# An antibody Fv against the autoproteolytic subunit of DNA polymerase V

A glutamate stood out in this site on the autoproteolytic subunit of bacterial translesion error-prone DNA polymerase V, since both chains of the starting antibody reached it. Hydrophobic strands lay to one side of it and more acidic residues to the other. Every structure and outcome here was computed, and none was measured.

Target sequence: MDKILDLNDLVIKHPQATFFVRVSGNSMINAGIKDGDILVIDKSLEPVEGKIVIANVDGEFVLKRIRKKGGKLYLYPENSDFNPIEIKEGMECEIWGVVTYVIHTIL

Starting Fv: VH: EVQLVESGGGLVQPGGSLRLSCAASGFTPDPSQSHWVRQAPGKGLEWVASIFGQVVFPYYADSVKGRFTISADTSKNTAYLQMNSLRAEDTAVYYCARPSLPDSRYRSYWGQGTLVTVSS VL: DIQMTQSPSSLSASVGDRVTITCRASQSIRKFLAWYQQKPGKAPKLLIYSASNLQSGVPSRFSGSRSGTDFTLTISSLQPEDFATYYCQQRYFRHRTFGQGTKVEIK

Modelled complex:
């Protein structure tokens, strides 16, 4: 096994739609996303139930998981210290991109 | 009742530093989702910096990038703006603002501002 | 960088007048535009978010609309407490740019 693994080849599926962001805070800690992690974001992916997304909600960028409950759409934190956001009619919400990878520094 | 209070303003010489604080009392929006806006005397509003707590990058106006750092301490329910290498054009009232979306209805909470004067 | 151009810079009006203020974005910002009112010595007060949604407690005489990259704040019947400076702010890009302001004065 002497082939060099290229991280860009592994995580970048759509180069013009892929971005890297660094996480601040712990609102997604129960999804294994910690303060200081790097997220790989793909803006071309369909933002469906269960995906972790960056969304613009009425002018505020948030990192949440998409959940459907009882016919209602929610943006959920993965940390019980934070509150979910219910997406209701009249709110302006745009999914900026879907999180595909977390790069966590062990040291 | 939510109340944001800015502090840490004052008179400082060019090249100096100040740290502004934005503390909350009562029901408290998350300080890790915070915005700083300034207004020079007799001038309009200028966005300075934002932190989107679950989204990593603090964002800065070009006029302050590299000199100012926005941060938050959730344990103290306080947001901060560290201002270094201050210039005369940084003289302004500095406001902090925090959003709240607890009932899926957007609100924006503002402090009353703190004056920073950069003068010889 | 995105530019937000308000028009007019100032206007004089009487109580009861219909007042319109426009804000043009140099690029598409979808509906991610806010309107603020500011009185001297006071913090800005949010009136409208996401182009047309009134914040709680804002009188119904205020309304916002969008046509492409042109946004309008309308005060249907100006009241004495409405003499102030009004600002638009885009929130589509994370650089949350304000317009230069429109001062509404007593005629």
């Amino acid at each position: 096994m002497d082939k060099i693994l290229d991280l860009n080849d592994l995580v970048i599926k759509h180069p013009q739609a892929t971005f890297f962001v660094r996480v601040s805070g712990n609102s997604m800690i129960n999804a294994g996303i910690k303060d200081g992690d790097i997220l790989v974001i793909d803006k071309s992916l369909e933002p469906v139930e269960g995906k972790i997304v960056i969304a613009n909600v009425d002018g505020e960028f948030v990192l949440k998981r998409i959940r459907k409950k009882g016919g209602k759409l929610y943006l959920y934190p993965e940390n019980s210290d934070f509150n979910p956001i219910e997406i209701k009619e009249g709110m302006e919400c745009e999914i900026w991109g879907v999180v595909t990878y977390v790069i966590h520094t062990i040291l | 009742e939510v109340q944001l209070v800015e502090s840490g303003g004052g008179l400082v010489q060019p090249g100096g530093s100040l740290r502004l604080s934005c503390a909350a009392s009562g029901f408290t929006p998350d300080p890790s989702q915070s915005h700083w806006v300034r207004q020079a005397p007799g001038k309009g509003l200028e966005w300075v910096a934002s932190i989107f707590g679950q989204v990593v990058f603090p964002y800065y106006a070009d006029s302050v990038k590299g000199r100012f750092t926005i941060s938050a301490d959730t344990s103290k329910n306080t947001a901060y703006l560290q201002m270094n290498s201050l210039r005369a054009e940084d003289t302004a009232v500095y406001y902090c603002a925090r959003p709240s979306l607890p009932d899926s209805r957007y609100r924006s909470y503002w402090g009353q501002g703190t004056l920073v004067t950069v003068s010889s | 960088d995105i530019q937000m151009t308000q028009s007019p810079s100032s206007l004089s009006a009487s109580v009861g007048d219909r007042v319109t203020i426009t804000c043009r974005a140099s690029q598409s910002i979808r509906k991610f535009l806010a309107w603020y009112q500011q009185k001297p010595g006071k913090a800005p007060k949010l009136l409208i978010y996401s182009a047309s949604n009134l914040q709680s407690g804002v009188p119904s005489r205020f309304s916002g609309s969008r046509s492409g990259t042109d946004f309008t704040l309308t005060i249907s019947s100006l009241q004495p407490e409405d003499f102030a400076t009004y600002y638009c702010q885009q929130r589509y890009f994370r650089h949350r740019t304000f317009g230069q302001g429109t001062k509404v004065e007593i005629k």

Binder residues carry H: for the heavy chain or L: for the light chain, while target residues, such as that glutamate, Glu60, carry no prefix. Numbering is sequential along each chain. Each design was built on, and compared with, the best so far, called the reference.

## The heavy chain at Glu60 and Val21

With H:Gln33Lys, predicted binding deteriorated relative to the starting reference. The CDR-H1 glutamine had hydrogen-bonded to Glu60 and the Phe61 backbone, whereas lysine only grazed Phe61 and Val62. Its charge suited Glu60, but its length and geometry apparently did not.

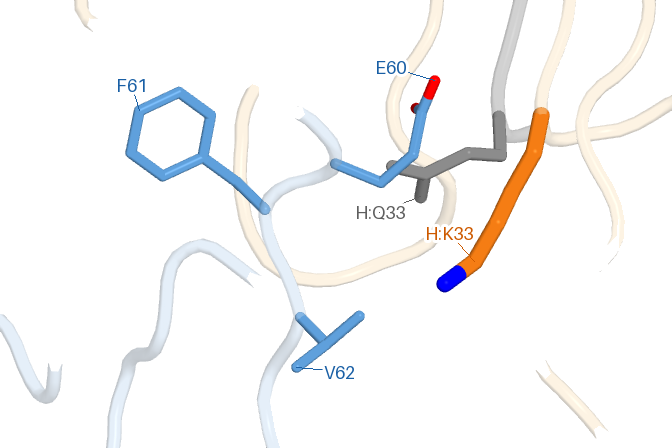
H:Gln33Lys beside Glu60, Phe61 and Val62, with the old side chain gray, the new one orange and target residues blue. Dashes in these pictures mark polar contacts in a single prediction; the description keeps to bonds found in a majority of the models.

For H:Phe57His, the model expected binding to fall. The CDR-H2 phenylalanine had rested against Val21. Histidine found no lasting contact, and the neighbouring backbone hydrogen bond from H:Val56 to Arg22 disappeared. The smaller, more polar ring probably suited this hydrophobic spot poorly.

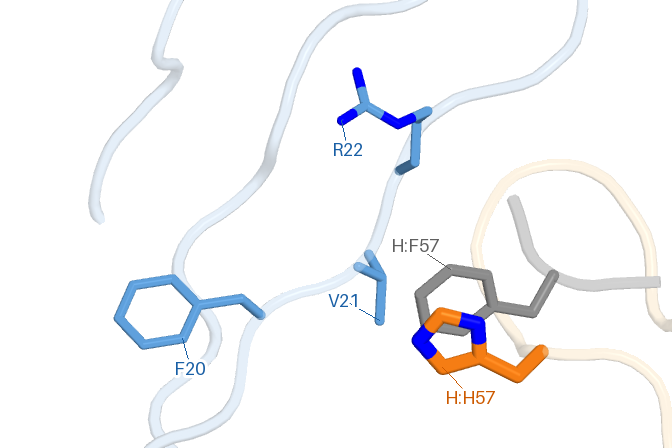
H:Phe57His beside Phe20, Val21 and Arg22.

## The acidic edge and the hydrophobic strands

The substitution L:Tyr92Arg modified CDR-L3, and predicted affinity rose. Tyrosine had simply lain against Glu94, while arginine formed a salt bridge with it and a hydrogen bond from its own backbone to Asn56. Nearby, L:Arg30 gained contacts with Glu92 and the Cys93 backbone. Charge complementarity was the likely benefit, and this design became the reference.

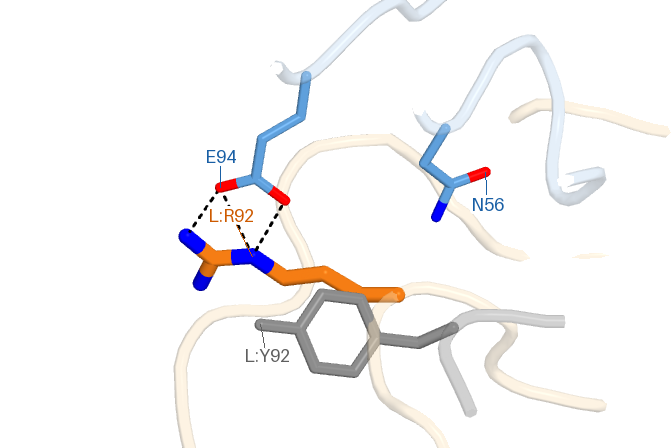
L:Tyr92Arg with Asn56 and Glu94.

With H:Val55Tyr, predicted binding persisted about unchanged. Valine had packed against Ile54, while tyrosine only skimmed the stretch from Val21 to Ser24. The contacts did not explain why losing that packing cost so little. Valine stayed.

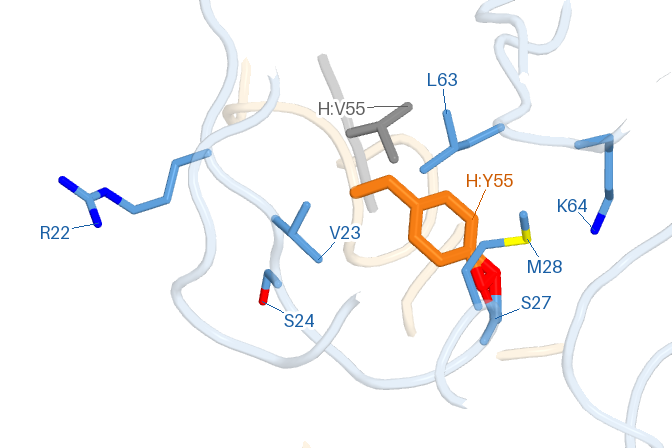
H:Val55Tyr near Arg22, Val23, Ser24 and Leu63.

For L:Phe32Lys, binding was expected to fall. The CDR-L1 ring had covered Asn56, Asp58, Gly59 and Glu92 through Glu94. Lysine hydrogen-bonded to Asn56 and the Glu92 backbone but covered less and formed no salt bridge. Even among acids, broad packing seemed to matter more here than positive charge.

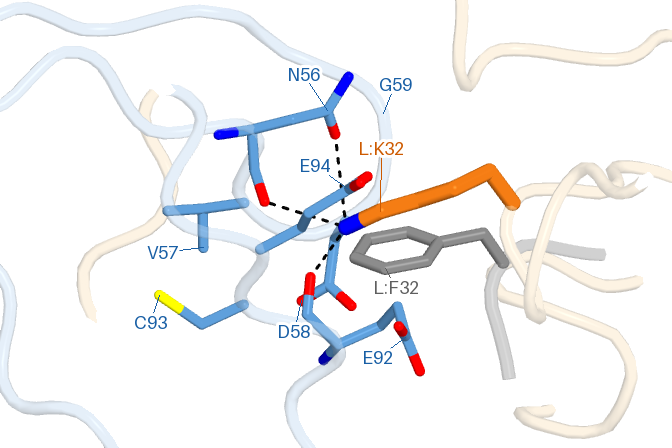
L:Phe32Lys with Asn56 through Gly59 and Glu92 through Glu94.

Through L:Ser50Asn, CDR-L2 was modified, and computed affinity held steady. Asparagine kept serine's hydrogen bond to Asp58, packed against that residue and bonded to the Gly90 backbone. However, L:Tyr49 lost its packing against Asp58, which may have offset the gains. Serine was retained.

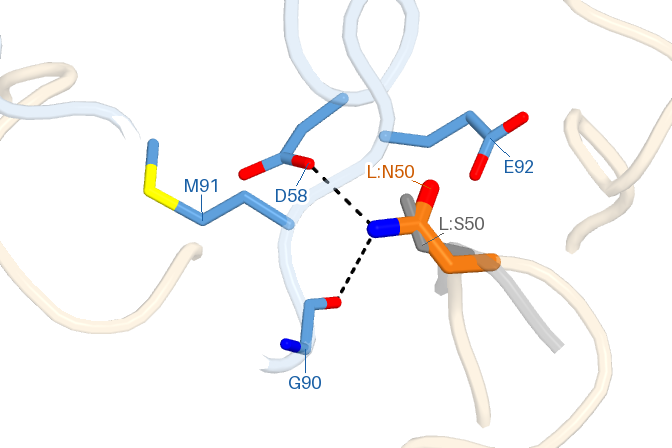
L:Ser50Asn with Asp58, Gly90, Met91 and Glu92.

After H:Tyr59Phe, predicted binding stayed level with the reference. Tyrosine had made no persistent contact, whereas phenylalanine, lacking the hydroxyl, leaned against Phe61. That aromatic contact apparently added little, and the substitution was not carried forward.

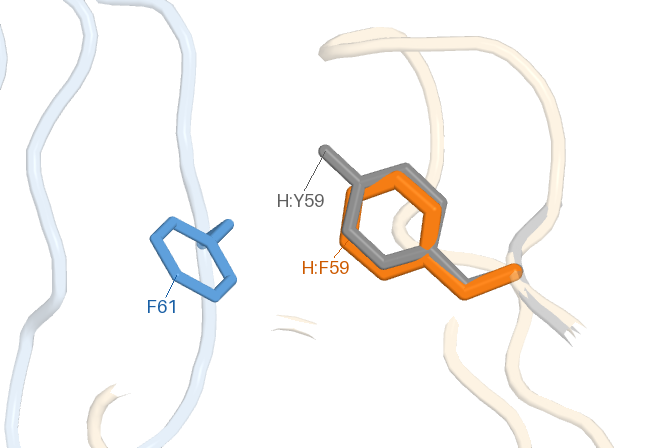
H:Tyr59Phe beside Phe61, with the old binder laid onto the new pose.

## The Ser24 loop and the Glu92 region

For H:Gln54Glu, H:Val56Gly and L:Arg92Tyr together, the model expected binding to fall. H:Glu54 exchanged glutamine's hydrogen bonds with Ser27 for one to the Leu63 backbone and a salt bridge with Lys64. H:Gly56 touched the target only lightly, as valine had in this reference. The restored tyrosine hydrogen-bonded to Glu94 but gave up the salt bridge and the bond to Asn56. That reversal probably contributed, given the earlier comparison at L:92.

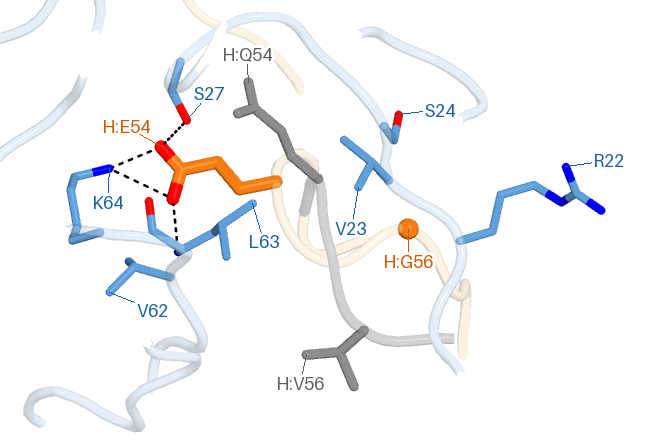
H:Gln54Glu and H:Val56Gly near Arg22, Ser24, Ser27, Leu63 and Lys64.

The binder was next modified through H:Leu101Lys, H:Asp103Gly and L:Arg30Ser, and its predicted affinity fell. The CDR-H3 positions had little contact before or after. L:Arg30, however, had formed salt bridges with Glu92 and Glu94 and bonded to the Cys93 backbone, while serine offered only a hydrogen bond to Glu92. Losing the arginine was a plausible cause, though it was not tested alone.

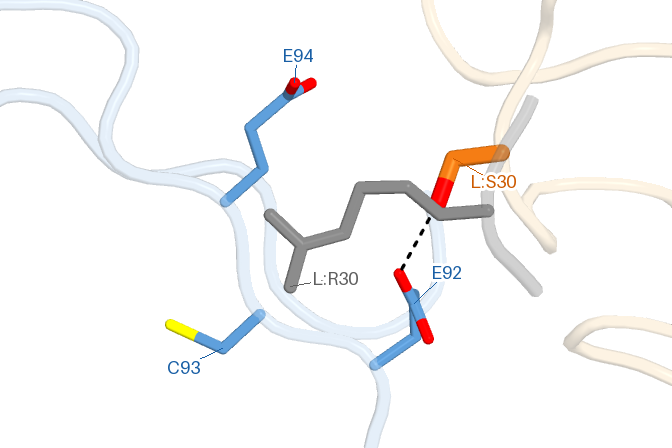
L:Arg30Ser with Glu92, Cys93 and Glu94.

With H:Gln54Glu, H:Val55Ile and H:Pro102Asp, predicted binding improved. Isoleucine extended valine's packing from Ile54 to Phe61, Val62 and Leu63. H:Glu54 kept the backbone pairing with Ser24 and bonded to the backbones of Asn26 and Ser27, while H:102 made no steady contact as either residue. Elsewhere, H:Phe57 gained Phe61 and Trp96, and H:Leu101 settled against Val57. Fuller hydrophobic packing may have helped, but no single substitution could be credited. All three entered the reference.

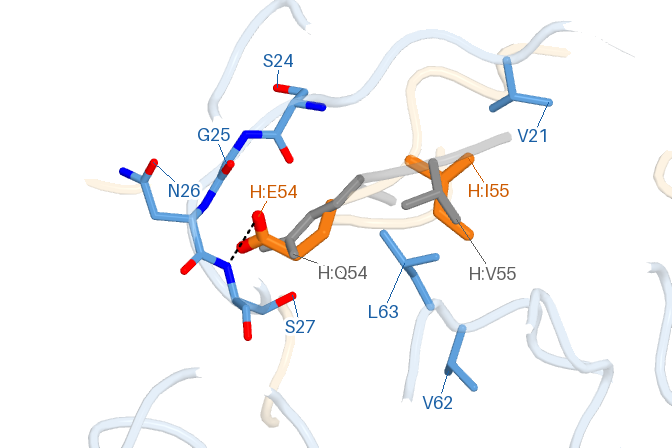
H:Gln54Glu and H:Val55Ile with Val21, Ser24 through Ser27, Val62 and Leu63.

## The target backbone at Arg22, Gly90 and Phe61

For H:Val56Ser, binding was expected to hold. Serine lost valine's packing along Arg22, Val23 and Ser24 but preserved the main-chain hydrogen bond with Arg22. This suggested that the position worked chiefly through its backbone. The reference kept valine.

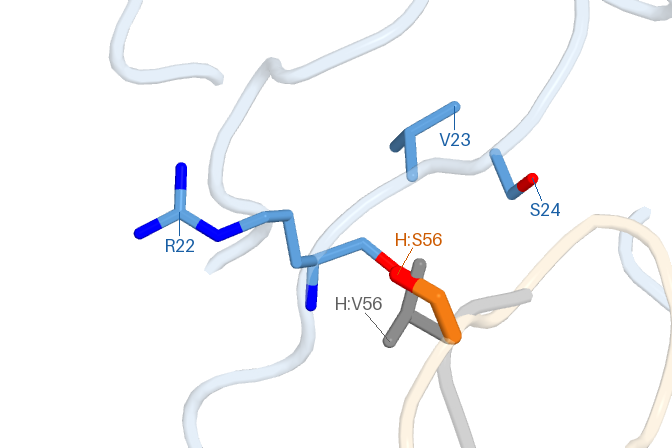
H:Val56Ser along Arg22, Val23 and Ser24.

The substitution L:Asn53Thr altered CDR-L2, and modelled affinity held steady. Both side chains hydrogen-bonded to the Gly90 backbone, and threonine also packed there. Light-chain gains at Glu92 and Cys93 came with losses for H:Glu54 along Gly25 to Ser27. Either small polar residue seemed adequate, and asparagine stayed.

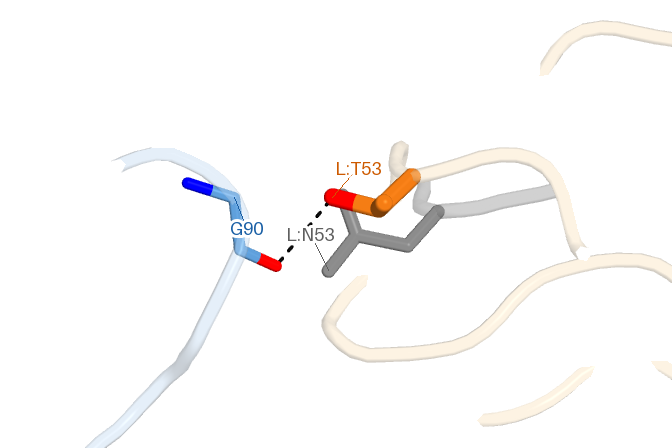
L:Asn53Thr beside Gly90.

With H:Gln33Asn, predicted binding improved on the reference. By this stage glutamine bonded only to the Phe61 backbone, and asparagine kept that bond while recovering the one to Glu60. H:Pro31 also gained packing against Val62, and the H:Gly53 backbone bonded to Ser24. The shorter amide probably fitted the spacing better than glutamine or lysine. This design became the reference.

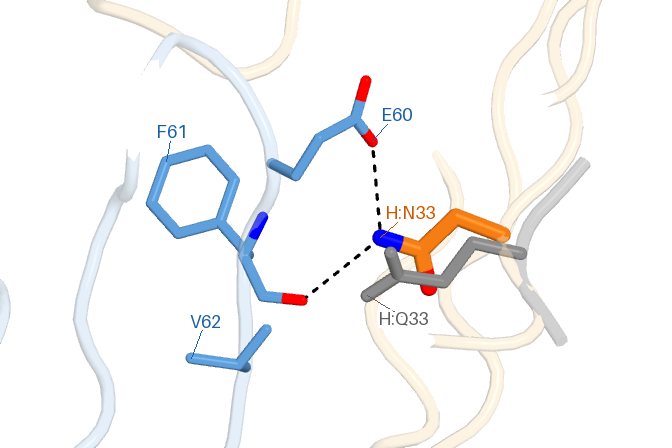
H:Gln33Asn with Glu60, Phe61 and Val62.

## Around the Asp58 turn

For L:Phe32Asn, the model expected binding to fall. Asparagine only brushed the surface around Asn56, Asp58, Glu92 and Glu94 that phenylalanine had covered, and L:Arg30 lost its bond to the Cys93 backbone. As with lysine, a polar side chain seemed unable to replace the broad ring.

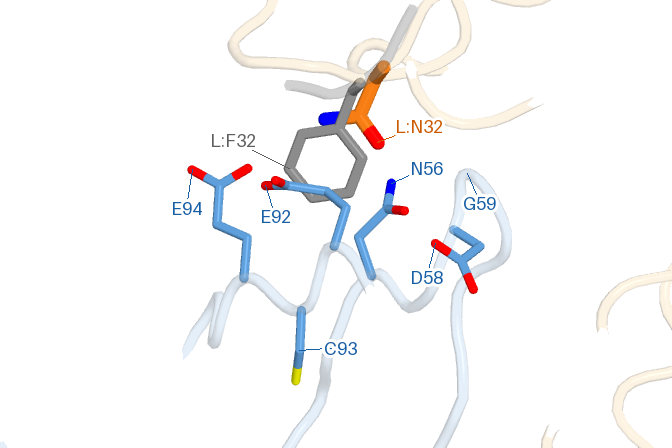
L:Phe32Asn with Asn56, Asp58, Glu92 and Glu94.

Through H:Tyr106Phe, CDR-H3 shed a hydroxyl, and predicted affinity held steady. The ring still lay against Glu60, although the hydrogen bond to it and the packing against Asp58 were gone. The hydroxyl appeared dispensable, perhaps because Glu60 had other polar partners. Tyrosine was retained.

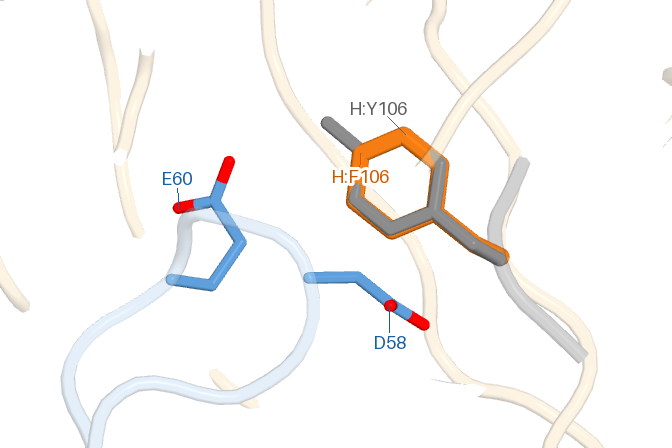
H:Tyr106Phe beside Asp58 and Glu60.

With H:Pro99Ser, H:Asp103Gly and L:Phe32Met, predicted binding deteriorated sharply. Serine replaced proline's packing against Glu60 with a hydrogen bond, while H:His35 lost its own bond to that glutamate. H:103 made only glancing contacts before and after. Methionine kept Asn56 and Glu92 but lost the ring's contacts with Asp58, Cys93 and Glu94. Disturbing both regions may explain the large drop, but their shares could not be separated.

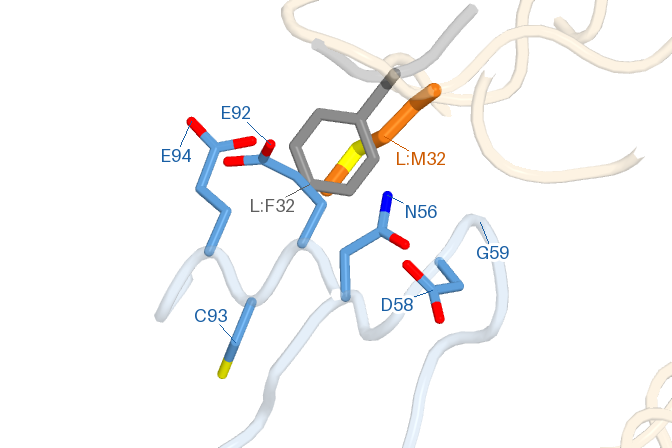
L:Phe32Met with Asn56, Asp58 and Glu92 through Glu94.

## The strands at Glu94 and Ile54

For L:Arg92Phe, binding was expected to fall. Phenylalanine lay against Glu94, much as the original tyrosine had, without arginine's salt bridge or backbone bond to Asn56. This supported the inference that the position benefited from positive charge more than from aromatic bulk.

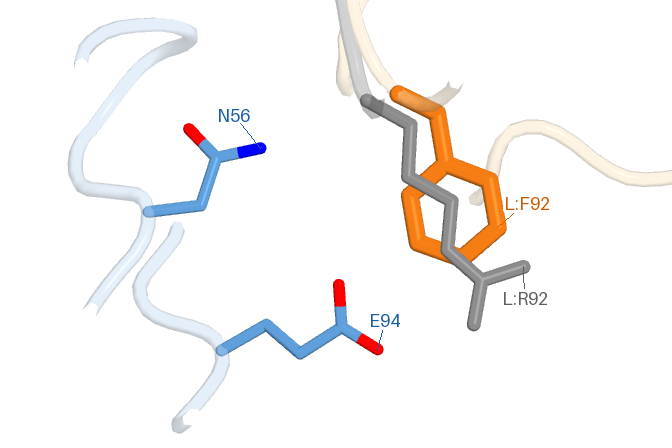
L:Arg92Phe with Asn56 and Glu94.

The substitution H:Ile55Gln modified CDR-H2, and computed affinity fell. Isoleucine had nestled among Val21, Ile54 and Leu63, whereas glutamine lay against Ser24. The backbone bonds from H:Gly53 and H:Glu54 to Ser24 were lost, as was the contact of H:Phe57 with Trp96. Since tyrosine had been tolerated in place of valine, the amide's polarity seemed a likelier problem than its size.

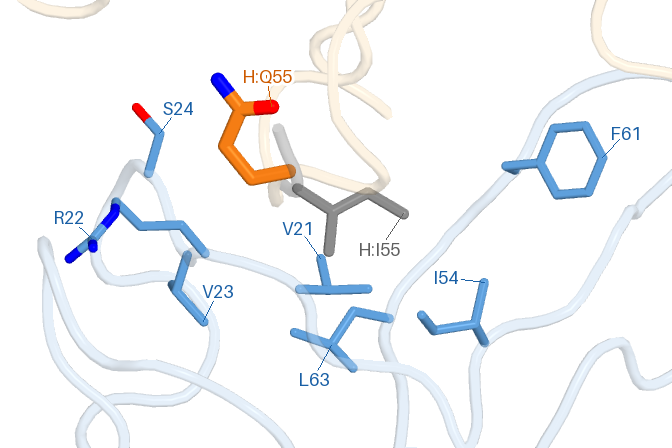
H:Ile55Gln with Val21, Ser24, Ile54, Phe61 and Leu63.

## The whole interface

The best design carried L:Tyr92Arg, H:Gln54Glu, H:Val55Ile, H:Pro102Asp and H:Gln33Asn. It was predicted to bind far better than the starting Fv, and its interface was modelled with confidence.

Final Fv: VH: EVQLVESGGGLVQPGGSLRLSCAASGFTPDPSNSHWVRQAPGKGLEWVASIFGEIVFPYYADSVKGRFTISADTSKNTAYLQMNSLRAEDTAVYYCARPSLDDSRYRSYWGQGTLVTVSS VL: DIQMTQSPSSLSASVGDRVTITCRASQSIRKFLAWYQQKPGKAPKLLIYSASNLQSGVPSRFSGSRSGTDFTLTISSLQPEDFATYYCQQRRFRHRTFGQGTKVEIK

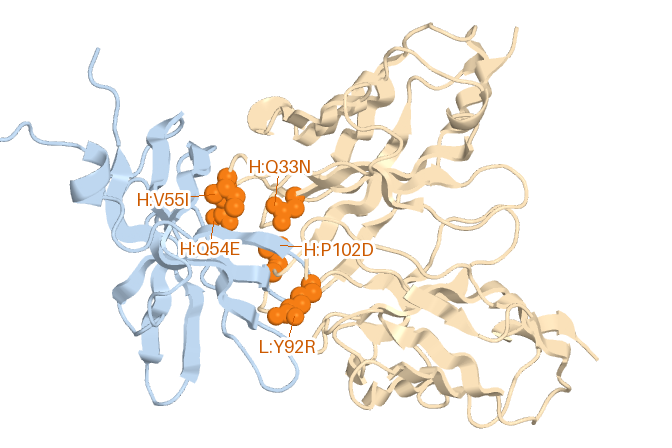
The final complex, with the target pale blue, the binder pale orange and side chains that differ from the start as orange spheres.

At the target's acidic edge, the predictions favored arginine at L:92 facing Glu94 and, less certainly, arginine at L:30 spanning Glu92 and Glu94. Beside them, L:32 did best as a broad phenylalanine ring. At Glu60 they favored a short amide at H:33, in a polar network shared with H:His35 and L:Arg96.

On the hydrophobic strands, they favored phenylalanine at H:57 and a nonpolar residue such as isoleucine at H:55, with the CDR-H2 backbone paired to Arg22 and Ser24. The separate value of H:Glu54 and H:Asp102 remained unresolved, while H:56, H:59, H:106, L:50 and L:53 tolerated modest changes.

The predictions argued against polar replacements for the packing residues at L:32 and H:57, glutamine at H:55, and aromatic rings at L:92. They also discouraged adding lysine at H:33 or L:32 merely because acids lay nearby, since added positive charge helped only where it formed a salt bridge.